# Editing an antibody Fv against a TonB C-terminal domain-containing protein

The target was a TonB C-terminal domain-containing protein from unclassified Bacteroidota: MTGLVFLTIATITSATAQYTSNPDKEAEVHSILVSFIKSDAFNKFRNKHYPESKGNIEMELVLKGKKVESIFVKEAHIEPVPFINAFSNFIKDMTFEFKLAKGQRLKIIHTFEIN

The starting antibody Fv, numbered sequentially along each of its VH and VL chains, was: VH: EVQLQQSGPELVKPGASVKMSCKASGYSSDEADYHWVKQKPGQGLEWIGYIDFDEDEIKYNEKFKGKATLTSDKSSSTAYMELSSLTSEDSAVYYCARQDTSYYWGQGTLVTVSA VL: DIVMTQSPATLSVTPGDRVSLSCRASQSAGFSFHWYRQKSHESPRLLIKYAFIPASGIPSRFSGSGSGSDFTLSINSVEPEDVGVYYCQNNKGNILTFGSGTKLEIK

Predicted starting complex, target first:
Amino acid sequence: MTGLVFLTIATITSATAQYTSNPDKEAEVHSILVSFIKSDAFNKFRNKHYPESKGNIEMELVLKGKKVESIFVKEAHIEPVPFINAFSNFIKDMTFEFKLAKGQRLKIIHTFEIN
Amino acid sequence: EVQLQQSGPELVKPGASVKMSCKASGYSSDEADYHWVKQKPGQGLEWIGYIDFDEDEIKYNEKFKGKATLTSDKSSSTAYMELSSLTSEDSAVYYCARQDTSYYWGQGTLVTVSA
Amino acid sequence: DIVMTQSPATLSVTPGDRVSLSCRASQSAGFSFHWYRQKSHESPRLLIKYAFIPASGIPSRFSGSGSGSDFTLSINSVEPEDVGVYYCQNNKGNILTFGSGTKLEIK
Repeated sequence: MTGLVFLTIATITSATAQYTSNPDKEAEVHSILVSFIKSDAFNKFRNKHYPESKGNIEMELVLKGKKVESIFVKEAHIEPVPFINAFSNFIKDMTFEFKLAKGQRLKIIHTFEIN
Repeated sequence: EVQLQQSGPELVKPGASVKMSCKASGYSSDEADYHWVKQKPGQGLEWIGYIDFDEDEIKYNEKFKGKATLTSDKSSSTAYMELSSLTSEDSAVYYCARQDTSYYWGQGTLVTVSA
Repeated sequence: DIVMTQSPATLSVTPGDRVSLSCRASQSAGFSFHWYRQKSHESPRLLIKYAFIPASGIPSRFSGSGSGSDFTLSINSVEPEDVGVYYCQNNKGNILTFGSGTKLEIK
């Protein structure tokens, strides 16, 4: 198992994400996320397909380049699960005007309040 | 705040080439895309292309391939555009724009092509 | 390829009027949709980014709305300094597309 242990150690080292701290870009993302849930597009979608979905969702977003690379739903106090999935897909499809440097990632933790 | 200073006006003859500059100053991330935009007198805005300072990405509007050449100098924070084989149709103001969390525009470079 | 169509082409108003400028994309524009004002002999100035968010230093009378393919810029009380040409702009795949422009004039 020594060869696999070497590859595992190298993989762990090379797979370690380098998270940047960038307050201005973090603030822009939070502002966009807050504005999104107030938008006509989101509320039209919710009123048509999920009119009773109310509560909160805490998400961890990882941004790379200009895009959302990954989403992790940390907590969800809202029904039903199909709404959580659809909502996550809206967030996953976002593209930002700023660009993170190569190899850099930005981690955002945001709690959505959906009333 | 980032400021963009473009090179001065150019009066050139048909068939010549012109190279203009766009120098960025002020606090900013090095990772940004520089766009070039053409505006003929009394007309709208027409996108030419973009370049980043690592020159990993250069993209042209198909209309301007062979007309415009984008380059950059990272050490001086300067983007360049060269226009070749000039005709009267190239007489316009040319803007550079730096794309980040805020959009920053240069003051424009007037190019006049006259026999 | 997204085509951005603005209407009306020219809007003549009296100071204090509430106005709405329309921009329609030929396909969904997503969130990377922005509004600019260009005054005579000046470079464009960003007014609204991501369809809804005022840029830094923009007066509160400017607001944006819309989604998908239909977007609106509103000025709730026009001032004489608002004269200029207004452009919508989409960024898709780092390809910029500008609308045809709406010229705002004072009567």

All the structures and binding outcomes described here were computational predictions, not measured results.

## Design 1: VH T101I

VH T101I, in CDR-H3, made the antibody far more likely to bind, by the model. The threonine had rested against target E28 and F98. Isoleucine kept both contacts and also reached target D24 and K25. Elsewhere, VL F31 gained contact with target I32 and VL I53 with target S35, while VL Y50 let go of target E28.

The larger, nonpolar side chain probably covered the phenylalanine ring and the carbon stems of the nearby charged residues more fully. This became the working design.

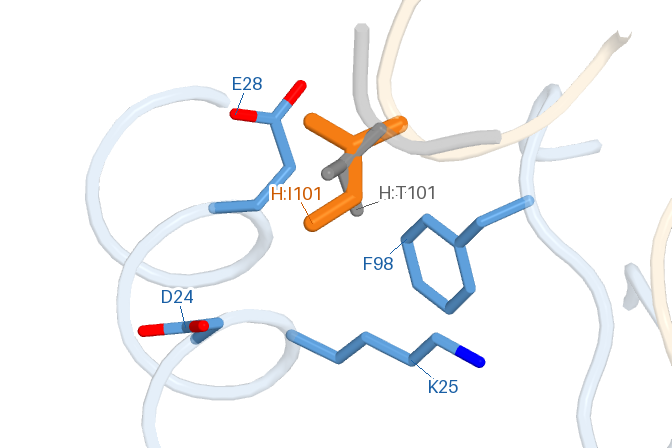
VH T101I, with the old side chain in gray, the new one in orange, and target D24, K25, E28 and F98 in blue. These views use one predicted model apiece and draw its polar contacts as dashes; the text goes by what most predictions agree on, which may be fewer bonds.

## Design 2: VH D52Y + VL F31Q

The calculation strongly disfavored VH D52Y + VL F31Q, in CDR-H2 and CDR-L1. Tyrosine lay against target K99 but could not replace the aspartate's salt bridge, although VH E57 formed one with that lysine. Glutamine only grazed target M94, whereas phenylalanine had packed against both I32 and M94. Either the lost charge or the lost hydrophobic contact could have been responsible.

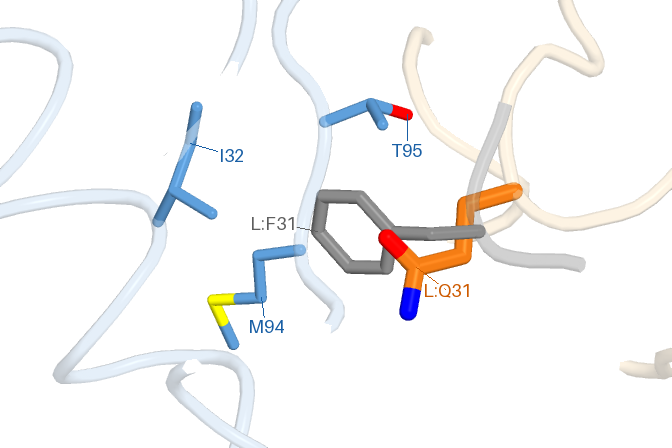
VL F31Q beside target I32, M94 and T95.

## Design 3: VL F52T

With VL F52T in CDR-L2, the model rated binding less likely. The ring had spanned target S35, F36 and S39, while threonine made only a hydrogen bond to S35. CDR-H3 also lost hydrogen bonds to the backbone of target E97 and F98. The short side chain seemed to cover too little of this surface, and the edit was dropped.

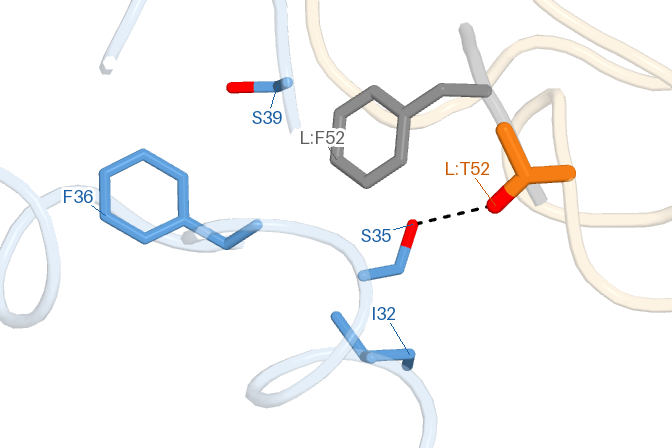
VL F52T with target I32, S35, F36 and S39.

## Design 4: VH D30T + VL F52N

VH D30T + VL F52N, in CDR-H1 and CDR-L2, was favored by the calculation. VH position 30 had no lasting contact with the target before or after. The asparagine hydrogen-bonded to the backbone of target S35 and still reached S39. The backbone of VL G66 gained a hydrogen bond to target D40, although CDR-H3 lost bonds to target E97 and F98.

Asparagine extends farther than threonine, which may have let it combine a polar bond with packing. Neither edit was tested alone, however, so the credit could not be divided. Both entered the working design.

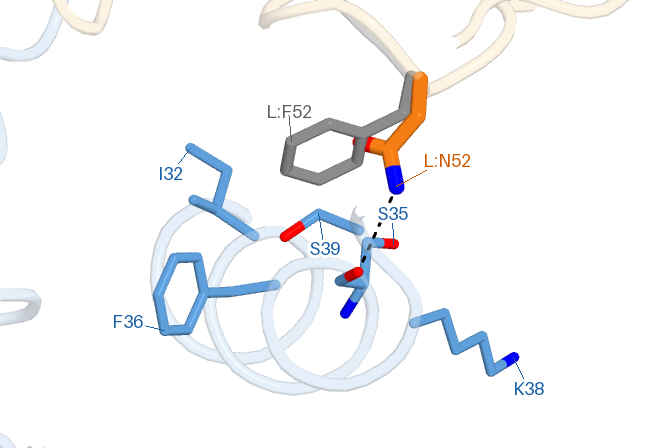
VL F52N near target I32, S35, F36, K38 and S39.

## Design 5: VH I101L + VL Y50W

With VH I101L + VL Y50W in CDR-H3 and CDR-L2, binding became far less likely, by the model. No reliable complex was predicted, so only the old contacts offered clues. VL Y50 had packed against target I32, F96 and E97 and hydrogen-bonded to the E97 backbone. Tryptophan may have been too bulky there, or leucine's different branching may have fitted poorly beside target F98.

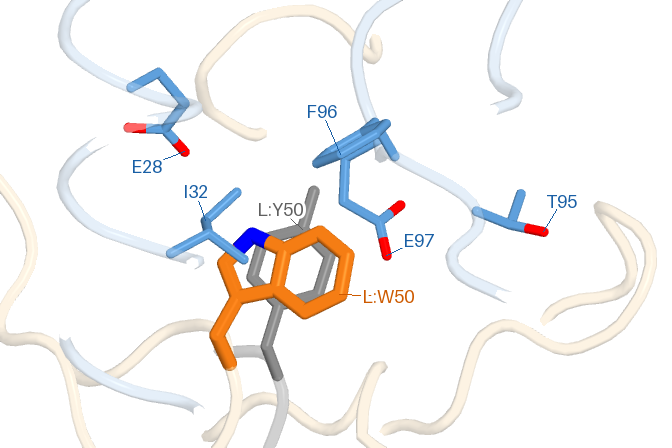
VL Y50W among target E28, I32, T95, F96 and E97.

## Design 6: VH D100M + VL F31W

The pair VH D100M + VL F31W, in CDR-H3 and CDR-L1, was heavily disfavored by the calculation. The aspartate had only brushed target K25, E97 and F98, while the phenylalanine had sat on target I32 and M94. The model could not place the edited antibody with confidence, leaving it unclear whether the missing charge or the larger ring mattered more.

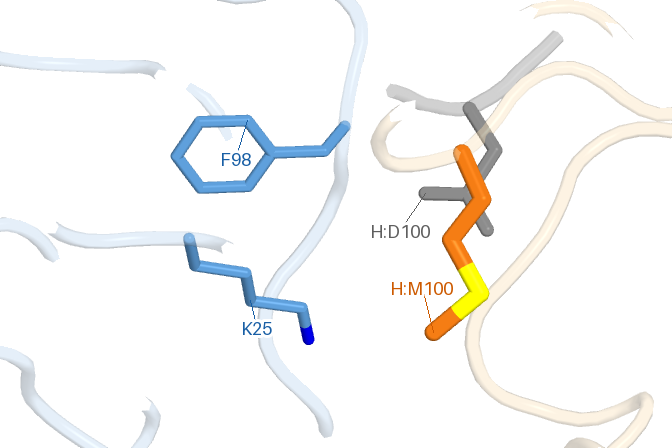
VH D100M next to target K25 and F98.

## Design 7: VL F31H + VL N91K

The model found VL F31H + VL N91K, in CDR-L1 and CDR-L3, much less likely to bind. Histidine made only glancing contact with target D93 and M94, giving up the phenylalanine's packing. Lysine replaced the asparagine's hydrogen bond to target E97 with a salt bridge, but it also came close to target K66. VH D33 lost its salt bridge to target K99. Repulsion between the lysines and poorer packing may together have outweighed the new ion pair.

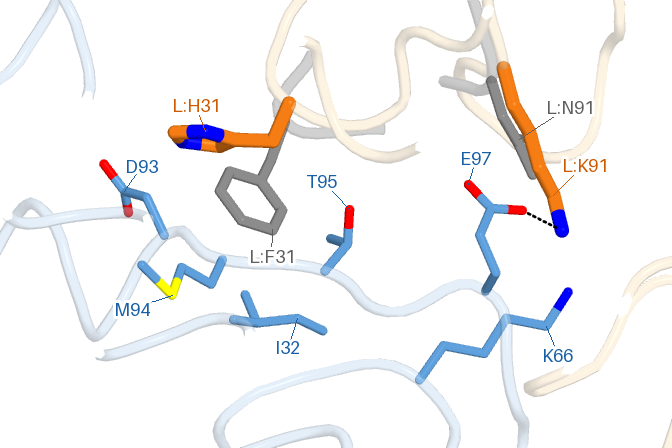
VL F31H + VL N91K with target I32, K66, D93, M94, T95 and E97.

## Design 8: VL H34K + VL N52H

VL H34K + VL N52H, in CDR-L1 and CDR-L2, left the modelled likelihood of binding about the same. Lysine formed a salt bridge with target E97 where there had been a hydrogen bond. VL N91 lost its own bond to that glutamate, while VH Q99 gained one. The new histidine preserved the bond to the backbone of target S35 and the contact with S39. These looked like roughly even exchanges, and the working design remained design 4.

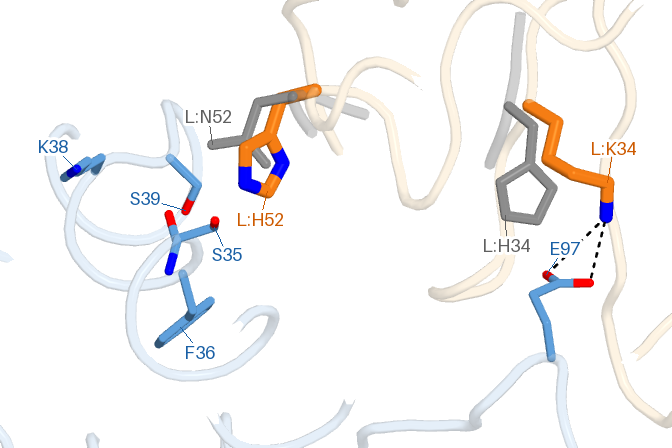
VL H34K + VL N52H with target S35, F36, K38, S39 and E97.

## Design 9: VH D100W

On its own, VH D100W in CDR-H3 was strongly disfavored by the calculation. No dependable binding arrangement emerged. The aspartate's faint contacts with target K25, E97 and F98 did not explain so large an effect, though a bulky ring could have disturbed the loop.

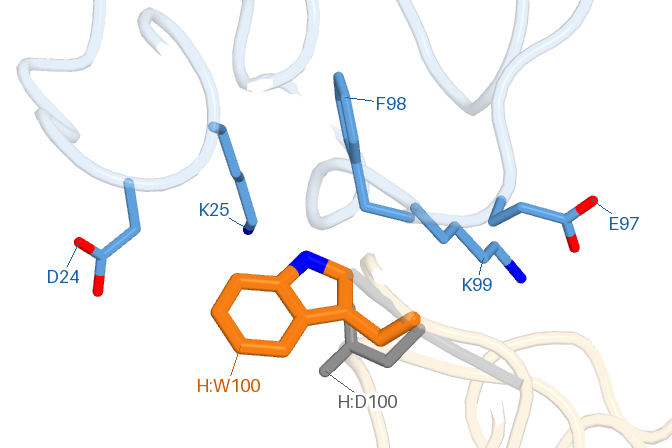
VH D100W near target D24, K25, E97, F98 and K99.

## Design 10: VL K49N

The framework edit VL K49N made binding far less likely, by the model. Lysine had formed a salt bridge with target E28, and with asparagine the complex could not be confidently predicted. A shorter, neutral side chain presumably lacked both the reach and the charge to hold that glutamate, suggesting that this framework residue was an important part of the binding site.

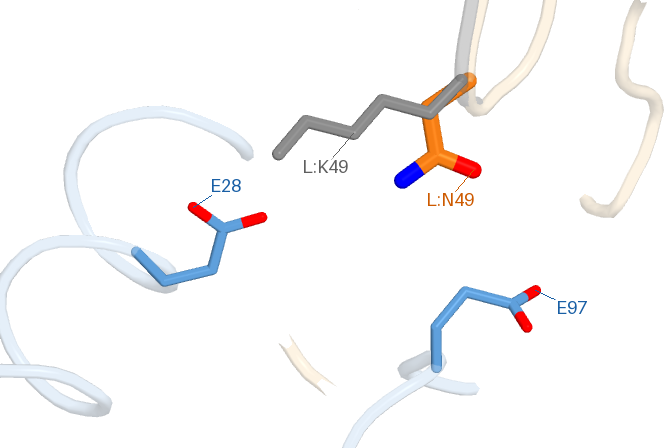
VL K49N with target E28 and E97.

## Design 11: VH I101K

VH I101K, in CDR-H3, was heavily disfavored by the calculation. Isoleucine had packed against target D24, K25, E28 and F98, while the lysine variant had no trustworthy placement. Two nearby acids might seem to invite a positive charge, but the site also held a lysine and an aromatic ring, and it apparently suited compact nonpolar packing better.

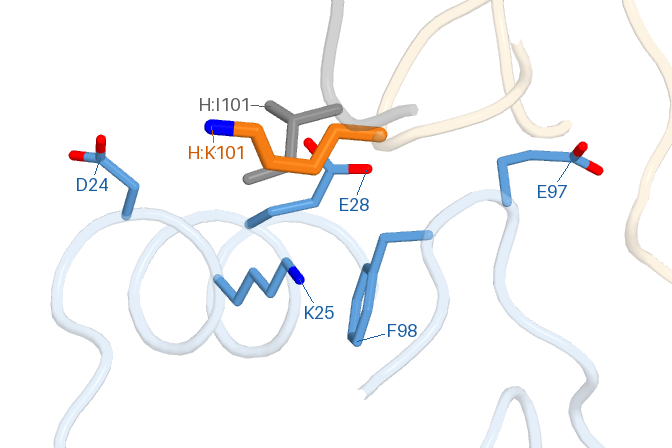
VH I101K among target D24, K25, E28, E97 and F98.

## Design 12: VH D100T

With VH D100T in CDR-H3, the antibody was much less likely to bind, by the model. Its position on the target was again uncertain. Threonine is close to aspartate in size, so bulk alone could not account for all the results here. Although it scarcely touched the target, the aspartate may have supported the loop's shape or supplied useful negative charge near target K25.

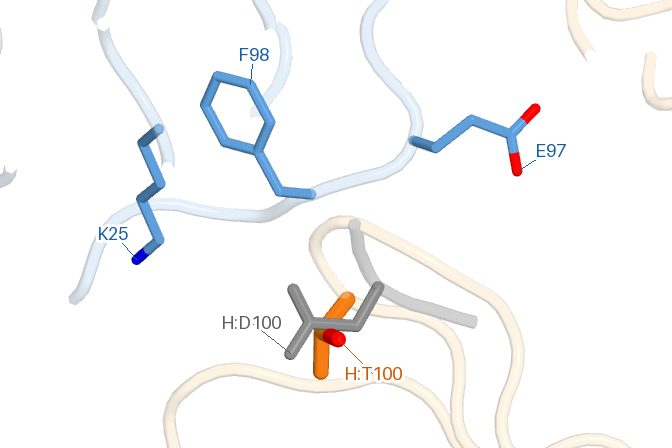
VH D100T beside target K25, E97 and F98.

## Design 13: VH D54Q + VH I101H

VH D54Q + VH I101H, in CDR-H2 and CDR-H3, was sharply disfavored by the calculation, which produced no convincing complex. The aspartate had made only marginal contact with target K102, whereas the isoleucine had been well packed beside target F98. Design 11 made the loss of isoleucine the likelier cause, but this pair did not isolate it.

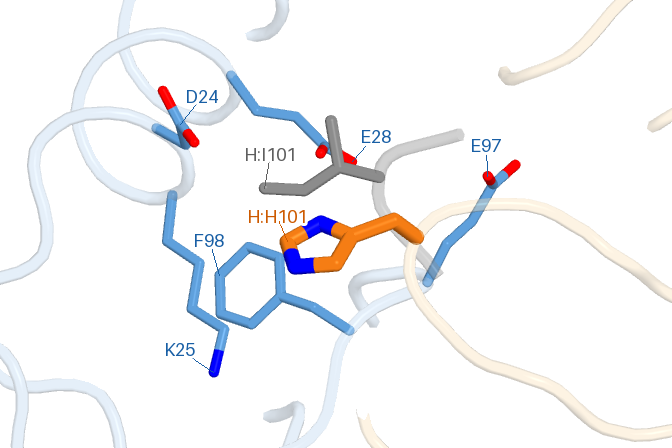
VH I101H with target D24, K25, E28, E97 and F98.

## Design 14: VL S32D + VL Y50R

By the model, VL S32D + VL Y50R in CDR-L1 and CDR-L2 was far less likely to bind. Serine had hydrogen-bonded to the backbone of target T95, whereas aspartate put a negative charge beside target E97. Arginine made a salt bridge with target E28 and still touched I32, but it lost the tyrosine's contacts with F96 and E97. VL F31 also came away from target I32 and M94. Repulsion and lost aromatic packing probably cost more than the new bridge returned.

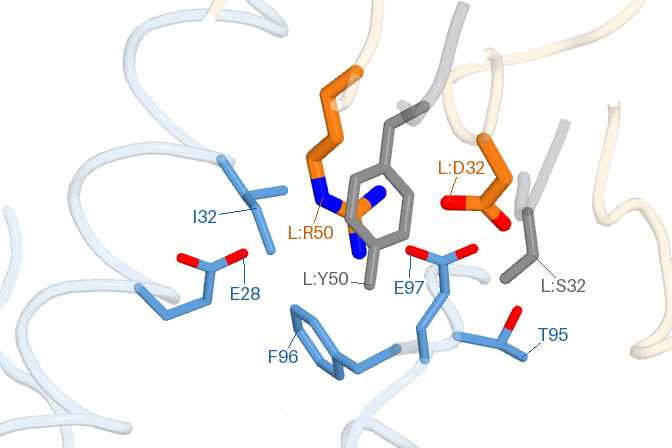
VL S32D + VL Y50R near target E28, I32, T95, F96 and E97.

## Design 15: VH D33N + VL K49V

Combining VH D33N + VL K49V, in CDR-H1 and the VL framework, gave a design that the calculation strongly disfavored. The aspartate had formed salt bridges with target K66 and K99, and the lysine with target E28. Both replacements were neutral, and the model settled on no reliable complex. Losing these charge pairs was a plausible cause, although the share due to VH D33N remained unknown.

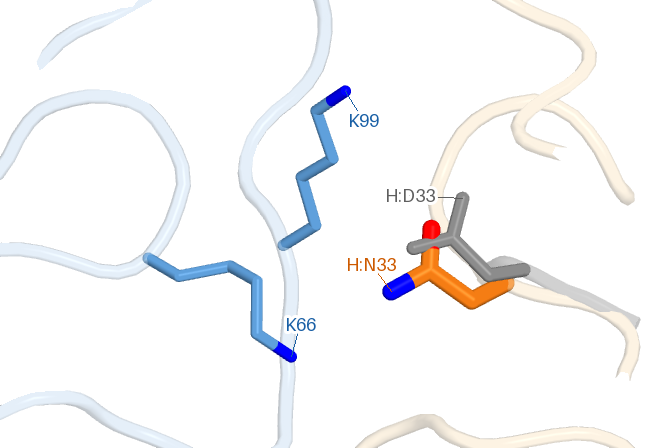
VH D33N with target K66 and K99.

## Design 16: VH E55Y + VH Q99Y

VH E55Y + VH Q99Y, in CDR-H2 and CDR-H3, made binding more likely, by the model. The glutamate had touched only target K102. VH Y55 lay along target K99, A101 and K102 and hydrogen-bonded to the backbone of L100. VH Y99 packed against target E97, which the glutamine had hardly reached, and VL S67 gained contact with target D40.

The rings probably added contact area while their hydroxyl groups suited the polar surroundings. Their separate contributions were unknown, and both joined the working design.

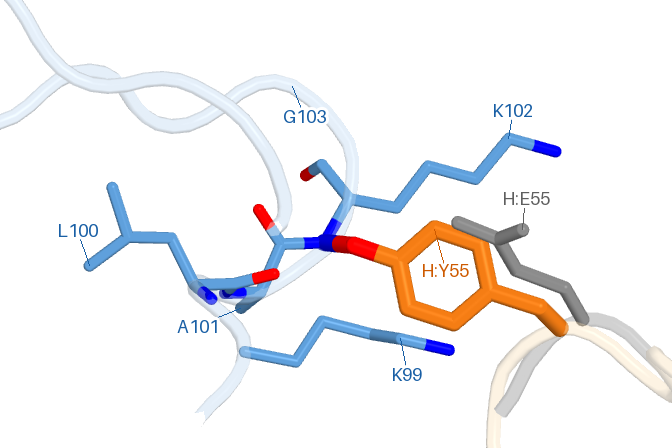
VH E55Y alongside target K99, L100, A101, K102 and G103.

## VH D30T + VH E55Y + VH Q99Y + VH T101I + VL F52N

Design 16 was the best overall, and the model rated it far more likely to bind than the starting antibody. Its complex was predicted with confidence.

Its sequence was: VH: EVQLQQSGPELVKPGASVKMSCKASGYSSTEADYHWVKQKPGQGLEWIGYIDFDYDEIKYNEKFKGKATLTSDKSSSTAYMELSSLTSEDSAVYYCARYDISYYWGQGTLVTVSA VL: DIVMTQSPATLSVTPGDRVSLSCRASQSAGFSFHWYRQKSHESPRLLIKYANIPASGIPSRFSGSGSGSDFTLSINSVEPEDVGVYYCQNNKGNILTFGSGTKLEIK

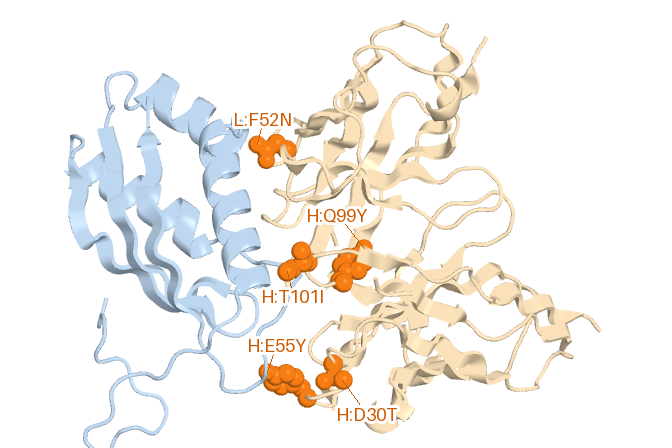
The whole final complex, with the target in pale blue, the antibody in pale orange, and side chains that differ from the start as orange spheres.

## What this target wanted from a binder

The predictions favored matched charges: lysine at VL 49 facing target E28, and acids at VH 33, 52 and 57 around target K99, with VH D33 also reaching target K66. Of these, only VL K49 was tested alone. Target E97 was held by hydrogen bonds from VL H34 and VL N91 and surrounded by tyrosines at VL 50, VH 99 and VH 103.

For packing, the clearest preference was isoleucine at VH 101, against target F98 and its neighbors. The favored designs also kept phenylalanine at VL 31, over target I32 and M94. Paired edits pointed to tyrosine at VH 55 and to a polar residue at VL 52, such as asparagine, able to reach both the backbone of target S35 and target S39.

The predictions argued against replacing VH D100 despite its sparse contacts, removing the charge at VL 49, or placing lysine at VH 101 or threonine at VL 52. Designs that put like charges beside target K66 or E97 were also strongly disfavored, even when they gained a salt bridge.